The target is the acyl-CoA thioester hydrolase YciA, from Bacteria: MSERIPSGELCVRTLAMPGDTNPNGDIFGGWVLSQMDIAGGIYSGKRCSGRTVTVAVDSMTFHRPVLVGDVVCCYCETVKEGNTSLAVKIEAWVIRKHESHRTIVTEGVFTYVAVDENRKPRSINSSEY
The starting design is a two-helix minibinder of 80 residues: GEELEERLAELLSEQIELKSNFLRLMREYKERFEEARKGGESPEEYKRLKREYFKVQERYVKRHFEILEEIQEVMEALKQ

Structure prediction before any mutation:
Amino acid sequence: MSERIPSGELCVRTLAMPGDTNPNGDIFGGWVLSQMDIAGGIYSGKRCSGRTVTVAVDSMTFHRPVLVGDVVCCYCETVKEGNTSLAVKIEAWVIRKHESHRTIVTEGVFTYVAVDENRKPRSINSSEY
Amino acid sequence: GEELEERLAELLSEQIELKSNFLRLMREYKERFEEARKGGESPEEYKRLKREYFKVQERYVKRHFEILEEIQEVMEALKQ
Repeated sequence: MSERIPSGELCVRTLAMPGDTNPNGDIFGGWVLSQMDIAGGIYSGKRCSGRTVTVAVDSMTFHRPVLVGDVVCCYCETVKEGNTSLAVKIEAWVIRKHESHRTIVTEGVFTYVAVDENRKPRSINSSEY
Repeated sequence: GEELEERLAELLSEQIELKSNFLRLMREYKERFEEARKGGESPEEYKRLKREYFKVQERYVKRHFEILEEIQEVMEALKQ
């Protein structure tokens, strides 16, 4: 198989609705970005056992548009661990309406910092809980 | 120094609050869209709701990246 498949853990699965469109009727790219960041937050929160904060978004590649009715699936994979930070590769894939295969639409690397109850950086291996 | 560490904490706190508020607003707007569909609201009222929501999303995205830029600047300065 030469086809690309999703890499990482599925963290967000959501339906692109008509309300998620820009004034021109296209799914807003900012909405897609927000879904990816939500996924990264869920993923990094689990890895870091507590609250994390997005501190960087890099290497964004926009492959294809998201259409109304698409099921957007965000996959997360750790690409680097620092002392207080976690770099997460996030791939946004869609299942088009009436199709069963997945198509990649956007990918990027989001960096999260683990924080304590005072919102200061903490070790990713410590626990906020 | 100490001023930069305090500024970083402020930026991280602002990022947390920004995302928390946006997630709350997203949920609220999804409920309002559902109510509009069930209540049979006019097409014009639905369009108004979409414009409000888009402005909220656009504002979030702009501020999100402004904060990211400042965080990167402060973190880079802390390495000096």

Every structure and every statement about binding here comes from a structure prediction model; none of it was measured in an assay.

The first mutant carried K30→R/L68→I. In the starting design, the binder's K30, on helix 1, had no steady contact with the target, while L68, on helix 2, lay against the target's T54, V55 and V57. The mutant was a better predicted binder than the starting design and became the running best. R30 now formed a salt bridge with the target's D20, hydrogen-bonded to the backbone of L15 and rested on M17, while I68 kept only V55. Arginine's positive charge suits the acidic D20, which may have helped, but the two mutations came together and neither can be credited alone.

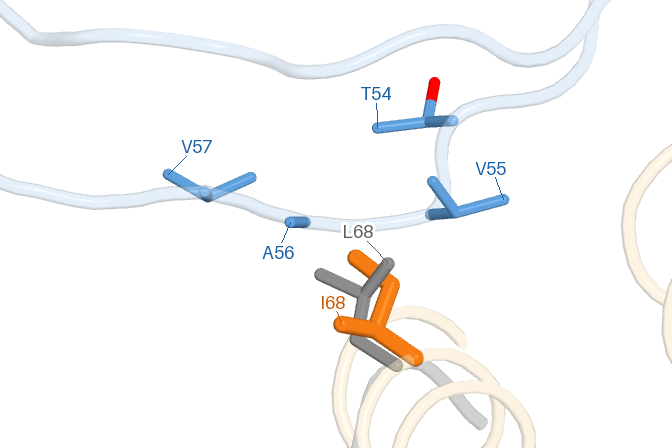
Close-up of L68→I, with the old side chain in gray, the new one in orange and the target's T54, V55, A56 and V57 in blue. Here and below, any dashes link polar atoms that lie close in one sampled model; a bond that most other predictions lack is treated as absent in the text.

The next mutant carried F33→I. F33, on helix 1 of the binder, lay against the target's G19. This mutant was a poorer predicted binder than the running best, which stayed unchanged. I33 still touched G19, and elsewhere the binder's F22 met S34 and its Y53 hydrogen-bonded to D20. Isoleucine is smaller than phenylalanine and has no aromatic ring, so it probably covered the glycine less well, and the contacts gained elsewhere did not make up for it.

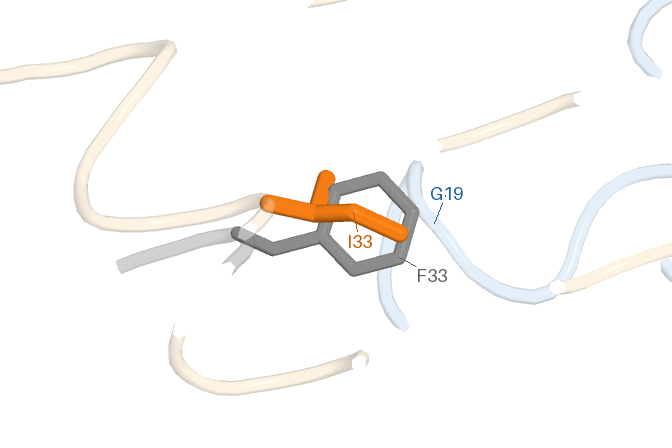
Close-up of F33→I beside the target's G19.

V61→L came next. V61, on helix 2, touched the target's F28 and G30. Adding a little bulk here gave a much poorer predicted binder, and the mutation was not kept. L61 touched the same two residues as before, so the contacts do not explain the size of the loss. Leucine is larger than valine, and one possible reading is that this spot had no room for the extra volume.

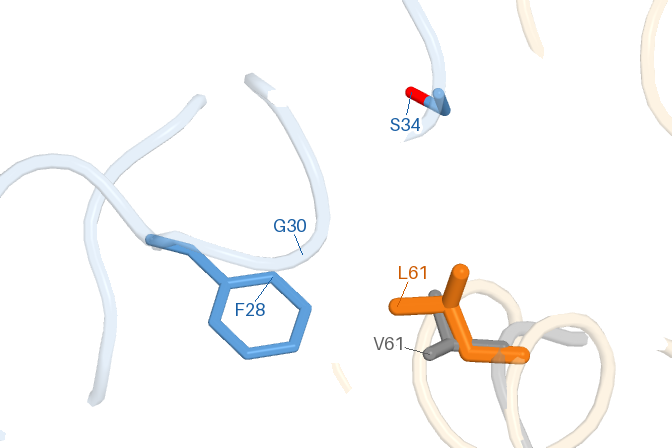
Close-up of V61→L with the target's F28, G30 and S34.

In the following mutant, Y53→W, the mutated residue was on helix 2, where the tyrosine had rested on the target's G19. The result was a better predicted binder, and W53 was carried forward in the new running best. The tryptophan hydrogen-bonded to D20 in place of the contact with G19. On helix 1, F22 now touched S34 and M26 touched I38. Tryptophan combines a large aromatic surface with the ability to hydrogen-bond, which plausibly suits a site where an acidic residue adjoins a glycine.

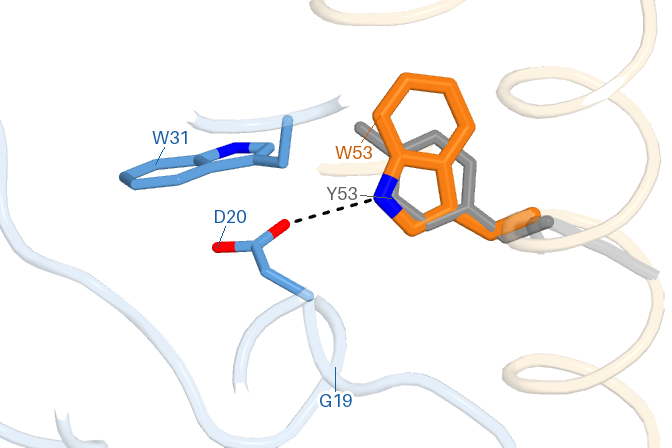
Close-up of Y53→W with the target's G19, D20 and W31.

F22→Y tested the helix 1 residue that now lay against the target's S34. As a predicted binder the mutant was about equal to the running best, which was retained. Y22 kept the contact with S34. The added hydroxyl group makes the side chain more polar, and next to a serine that change was apparently neither a help nor a burden.

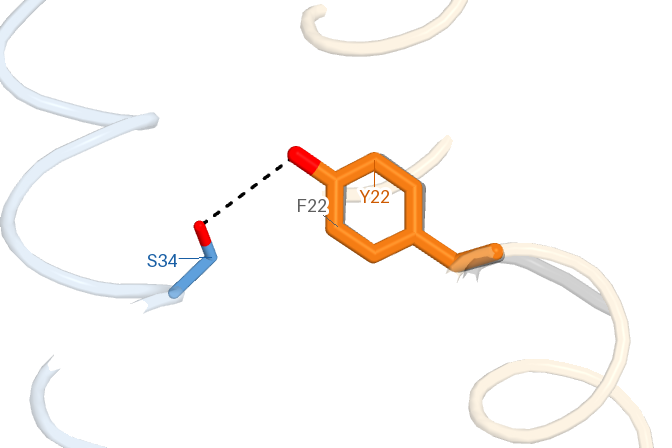
Close-up of F22→Y beside the target's S34.

The next mutation, I68→V, returned to helix 2, where I68 touched the target's V55. The mutant was a poorer predicted binder, so isoleucine stayed. V68 actually touched more of the target, reaching T54, V55 and A56. Elsewhere, K19 lost its hydrogen bond to the backbone of D37 and F22 lost S34, while H64 exchanged its contact with T54 for a hydrogen bond to D37. Valine is smaller than isoleucine and may have filled the site less fully, but the contacts at position 68 do not show this.

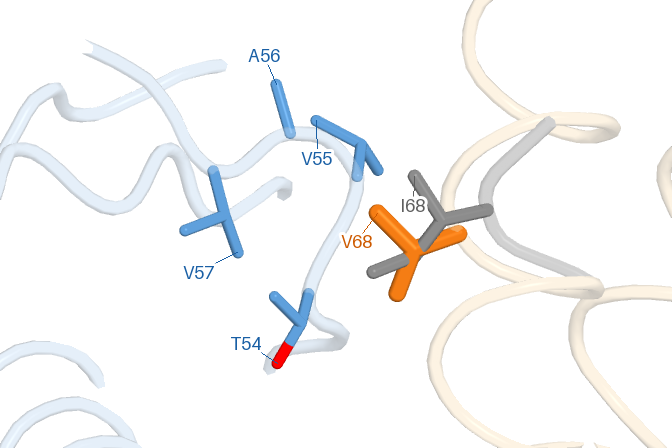
Close-up of I68→V with the target's T54, V55, A56 and V57.

A double mutant, F54→D/Q72→W, changed two helix 2 positions. F54 had lain among the target's N22, P23 and F28, and Q72 had hydrogen-bonded to the backbone of V55. This was a much poorer predicted binder than the running best, and neither mutation was kept. The complex was not predicted with confidence, so no new contacts can be read from it. Aspartate is small and negatively charged, a likely poor replacement for an aromatic ring beside P23 and F28, but the share of the loss due to Q72→W is unknown.

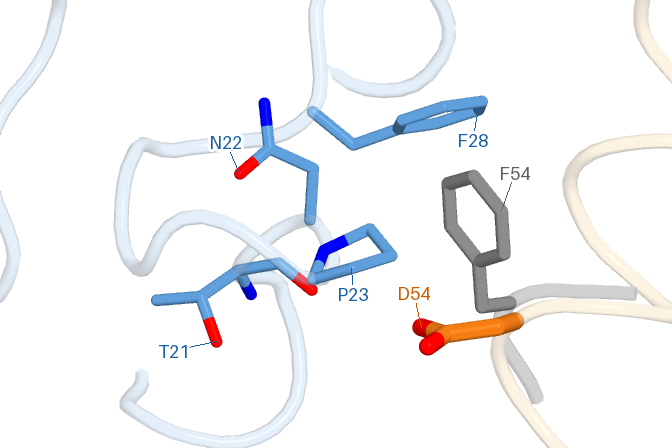
Close-up of F54→D with the target's T21, N22, P23 and F28.

W53→Y/I68→R followed, both on helix 2. W53 had hydrogen-bonded to the target's D20, and I68 had touched V55. The pair made a much poorer predicted binder, and the running best stood. Again the model settled on no reliable placement, leaving no contacts to interpret. Tyrosine at position 53 had already been part of an earlier running best, with I68 beside it, so the arginine probably accounts for much of the damage: it brings a long, charged side chain to a nonpolar valine.

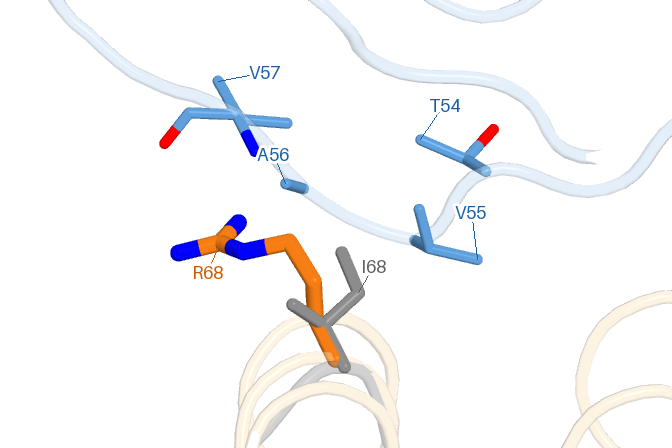
Close-up of I68→R with the target's T54, V55, A56 and V57.

The mutation I71→H was also on helix 2, where I71 lay against the target's V55. With histidine there, the design was a much poorer predicted binder and was set aside. H71 still touched V55, but L8 lost P121 and Q72 lost its hydrogen bond to the backbone of V55. H64 gained a hydrogen bond to D37 and gave up T54, which I68 now touched. The likely reason is polarity: histidine is a less natural partner for valine than isoleucine is.

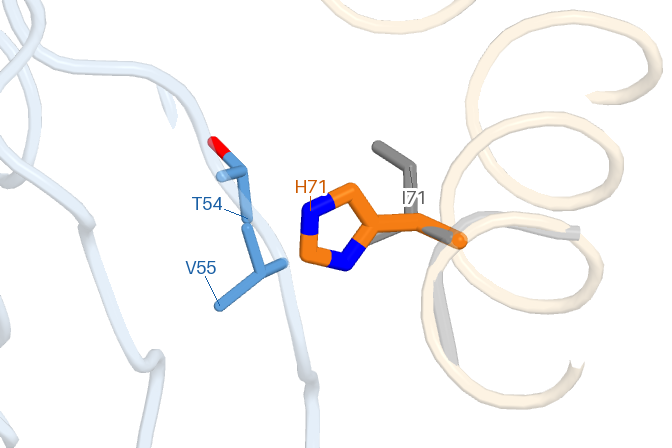
Close-up of I71→H with the target's T54 and V55.

F22→W/R30→H changed two helix 1 residues. F22 touched the target's S34, while R30 hydrogen-bonded to the backbone of L15 and formed a salt bridge with D20. Together the mutations gave a much poorer predicted binder, and both were dropped. W22 stayed on S34, but H30 had no steady contact. L12 also lost P121, and K19 exchanged the backbone of D37 for a hydrogen bond to T54. Histidine is shorter than arginine and less reliably charged, which may explain the lost salt bridge, but the cost cannot be divided between the two mutations.

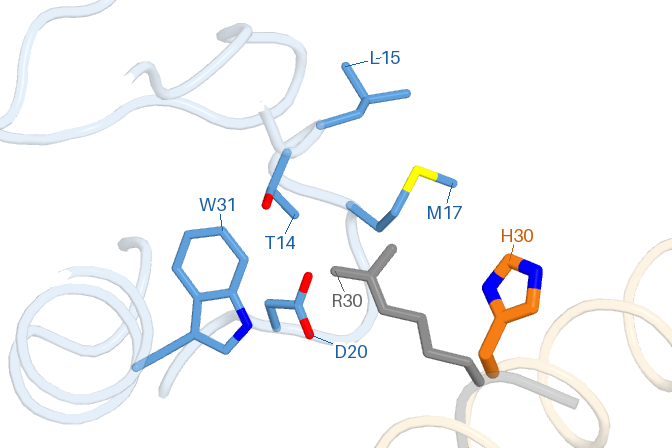
Close-up of R30→H with the target's T14, L15, M17, D20 and W31.

S13→Q/F33→Y also changed helix 1. S13 touched and hydrogen-bonded to the target's R119, and F33 lay against G19. The mutant was a much poorer predicted binder than the running best, which was left as it was. Q13 kept both interactions with R119. Y33 moved to M17, while Y29 took up the contact with G19, M26 lost I38, and Q72 lost its bond to the backbone of V55. With position 13 so little altered, the change at F33 is the more suspect, though the pair was never separated.

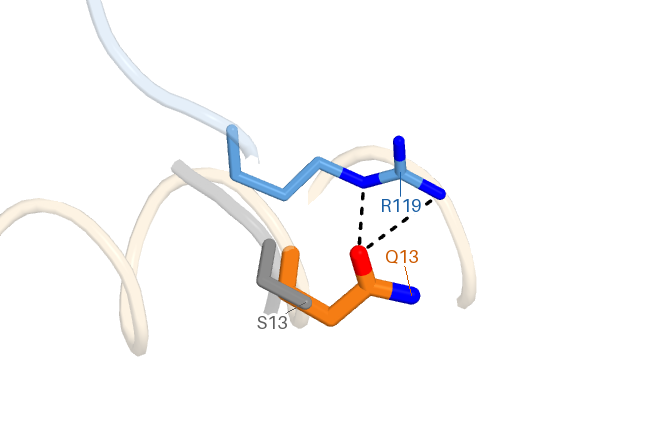
Close-up of S13→Q beside the target's R119.

Q72→Y took up on its own a helix 2 position that had changed earlier only in company. Q72 hydrogen-bonded to the backbone of the target's V55. The tyrosine mutant was a poorer predicted binder and was not adopted. Y72 had no steady contact with the target, so the lost hydrogen bond is the likeliest cause. Tyrosine is bulkier than glutamine and did not replace that bond.

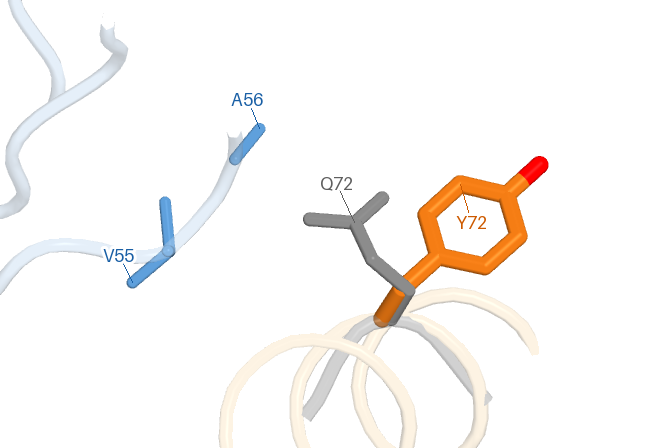
Close-up of Q72→Y with the target's V55 and A56.

L12→F/R30→K was another helix 1 pair. L12 touched the target's V53 and P121, and R30 held D20 and the backbone of L15. The mutant matched the running best as a predicted binder, and the running best was kept. F12 reached further, touching V53, V55, V115, R119 and P121, while K30 had no steady contact. The larger aromatic ring may have offset what was lost at position 30, or neither change may have mattered much. Either way, losing the salt bridge to D20 was not ruinous in itself.

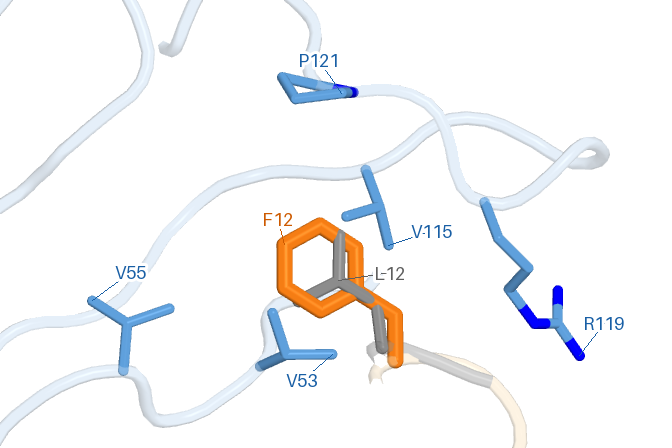
Close-up of L12→F with the target's V53, V55, V115, R119 and P121.

The next mutation was H64→F, on helix 2, where H64 touched only the target's T54. This mutant was a better predicted binder, and F64 entered the running best. The phenylalanine touched L33, D37, T54 and V57, although M26 lost I38. A nonpolar ring probably suits the neighborhood of L33 and V57 better than the more polar histidine did.

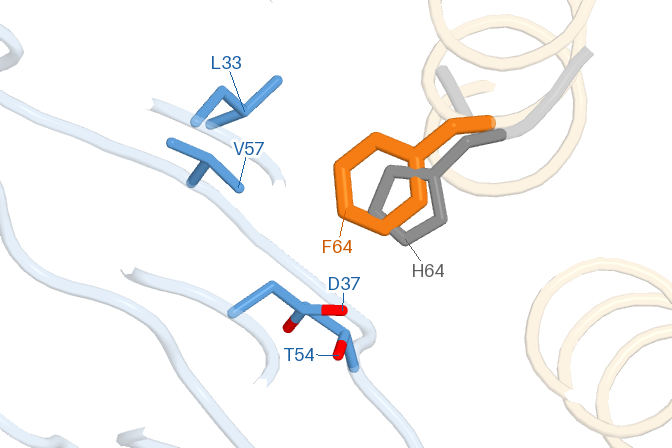
Close-up of H64→F with the target's L33, D37, T54 and V57.

S13→G removed the side chain of a helix 1 residue that lay against the target's R119. The mutant was on a par with the running best as a predicted binder, and S13 was retained. G13 made only slight contact with R119. Serine's side chain is small, so there was probably little to lose.

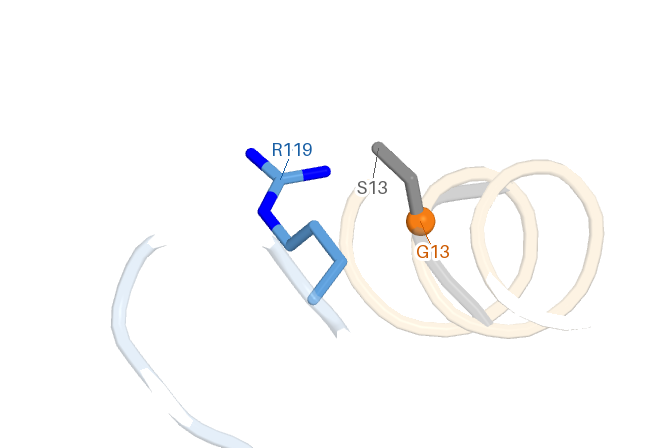
Close-up of S13→G beside the target's R119.

E6→D/Y60→H paired one mutation on each helix. E6 had no steady contact, and Y60 only grazed the target's S34 and D37. The result was about as good a predicted binder as the running best, which did not change. D6 formed a salt bridge with K120, A9 touched K120, and H60 still grazed S34. Opposite charges explain the new pairing, but it brought no visible gain, perhaps because it lies at the margin of the contact area.

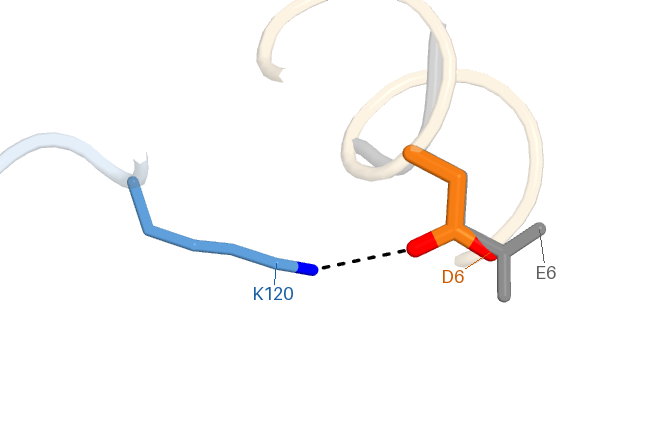
Close-up of E6→D beside the target's K120.

Y60→H was then made alone, at the same helix 2 position, where the tyrosine grazed S34 and D37. Again the mutant was neither a better nor a poorer predicted binder to any clear degree, and Y60 stayed. H60 grazed only S34; M26 regained I38, and V61 lost F28. A side chain with so little contact probably has little influence, and the match with the preceding pair suggests that E6→D added nothing noticeable either.

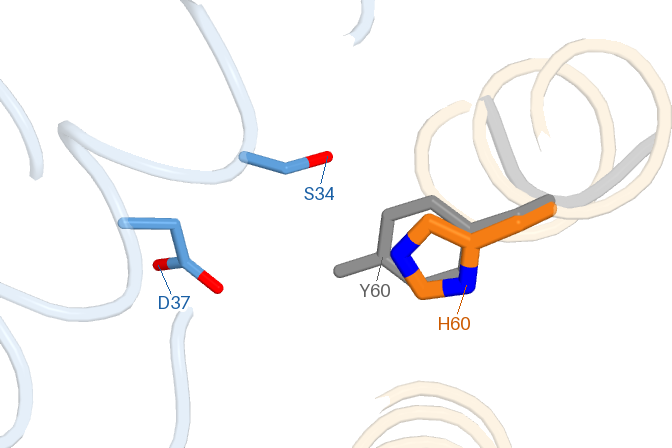
Close-up of Y60→H with the target's S34 and D37.

The overall best was therefore the H64→F mutant, which carries K30→R, Y53→W, H64→F and L68→I and was a much better predicted binder than the starting design: GEELEERLAELLSEQIELKSNFLRLMREYRERFEEARKGGESPEEYKRLKREWFKVQERYVKRFFEIIEEIQEVMEALKQ

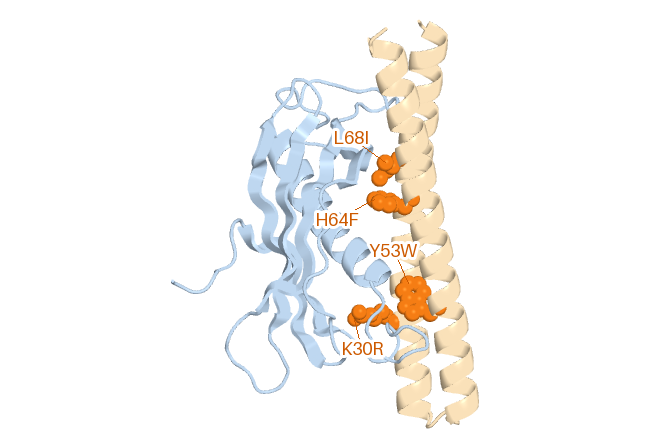
The whole final complex, with the target in pale blue, the binder in pale orange and the side chains that differ from the starting design as orange spheres.

Taken together, the predictions favor a binder whose second helix presents a closely fitted, mostly nonpolar face. Positions 68 and 71 meet V55 and want isoleucine: valine at 68 was poorer, histidine at 71 much poorer, and arginine at 68 probably very costly. Position 64 wants a nonpolar aromatic side chain near L33 and V57, and position 61 wants valine, not the larger leucine, against F28 and G30. F54 lies among N22, P23 and F28 and is best left aromatic, though aspartate was tried there only alongside another mutation.

A few polar contacts also matter. Q72 should keep its hydrogen bond to the backbone of V55, and tryptophan at 53 is favored beside D20. On helix 1, phenylalanine is the best choice tried at position 33 against G19. A positive charge at position 30 can pair with D20, but whether arginine is better than lysine there remains unsettled. Positions 13, 22 and 60 tolerated single mutations (glycine, tyrosine and histidine, respectively), so they are places to adjust other properties, with care over larger changes. What to avoid is charge or added polarity against V55, extra bulk at position 61, and judging a mutation by its number of contacts alone, since valine at 68 touched more of the target and was still predicted to bind less well.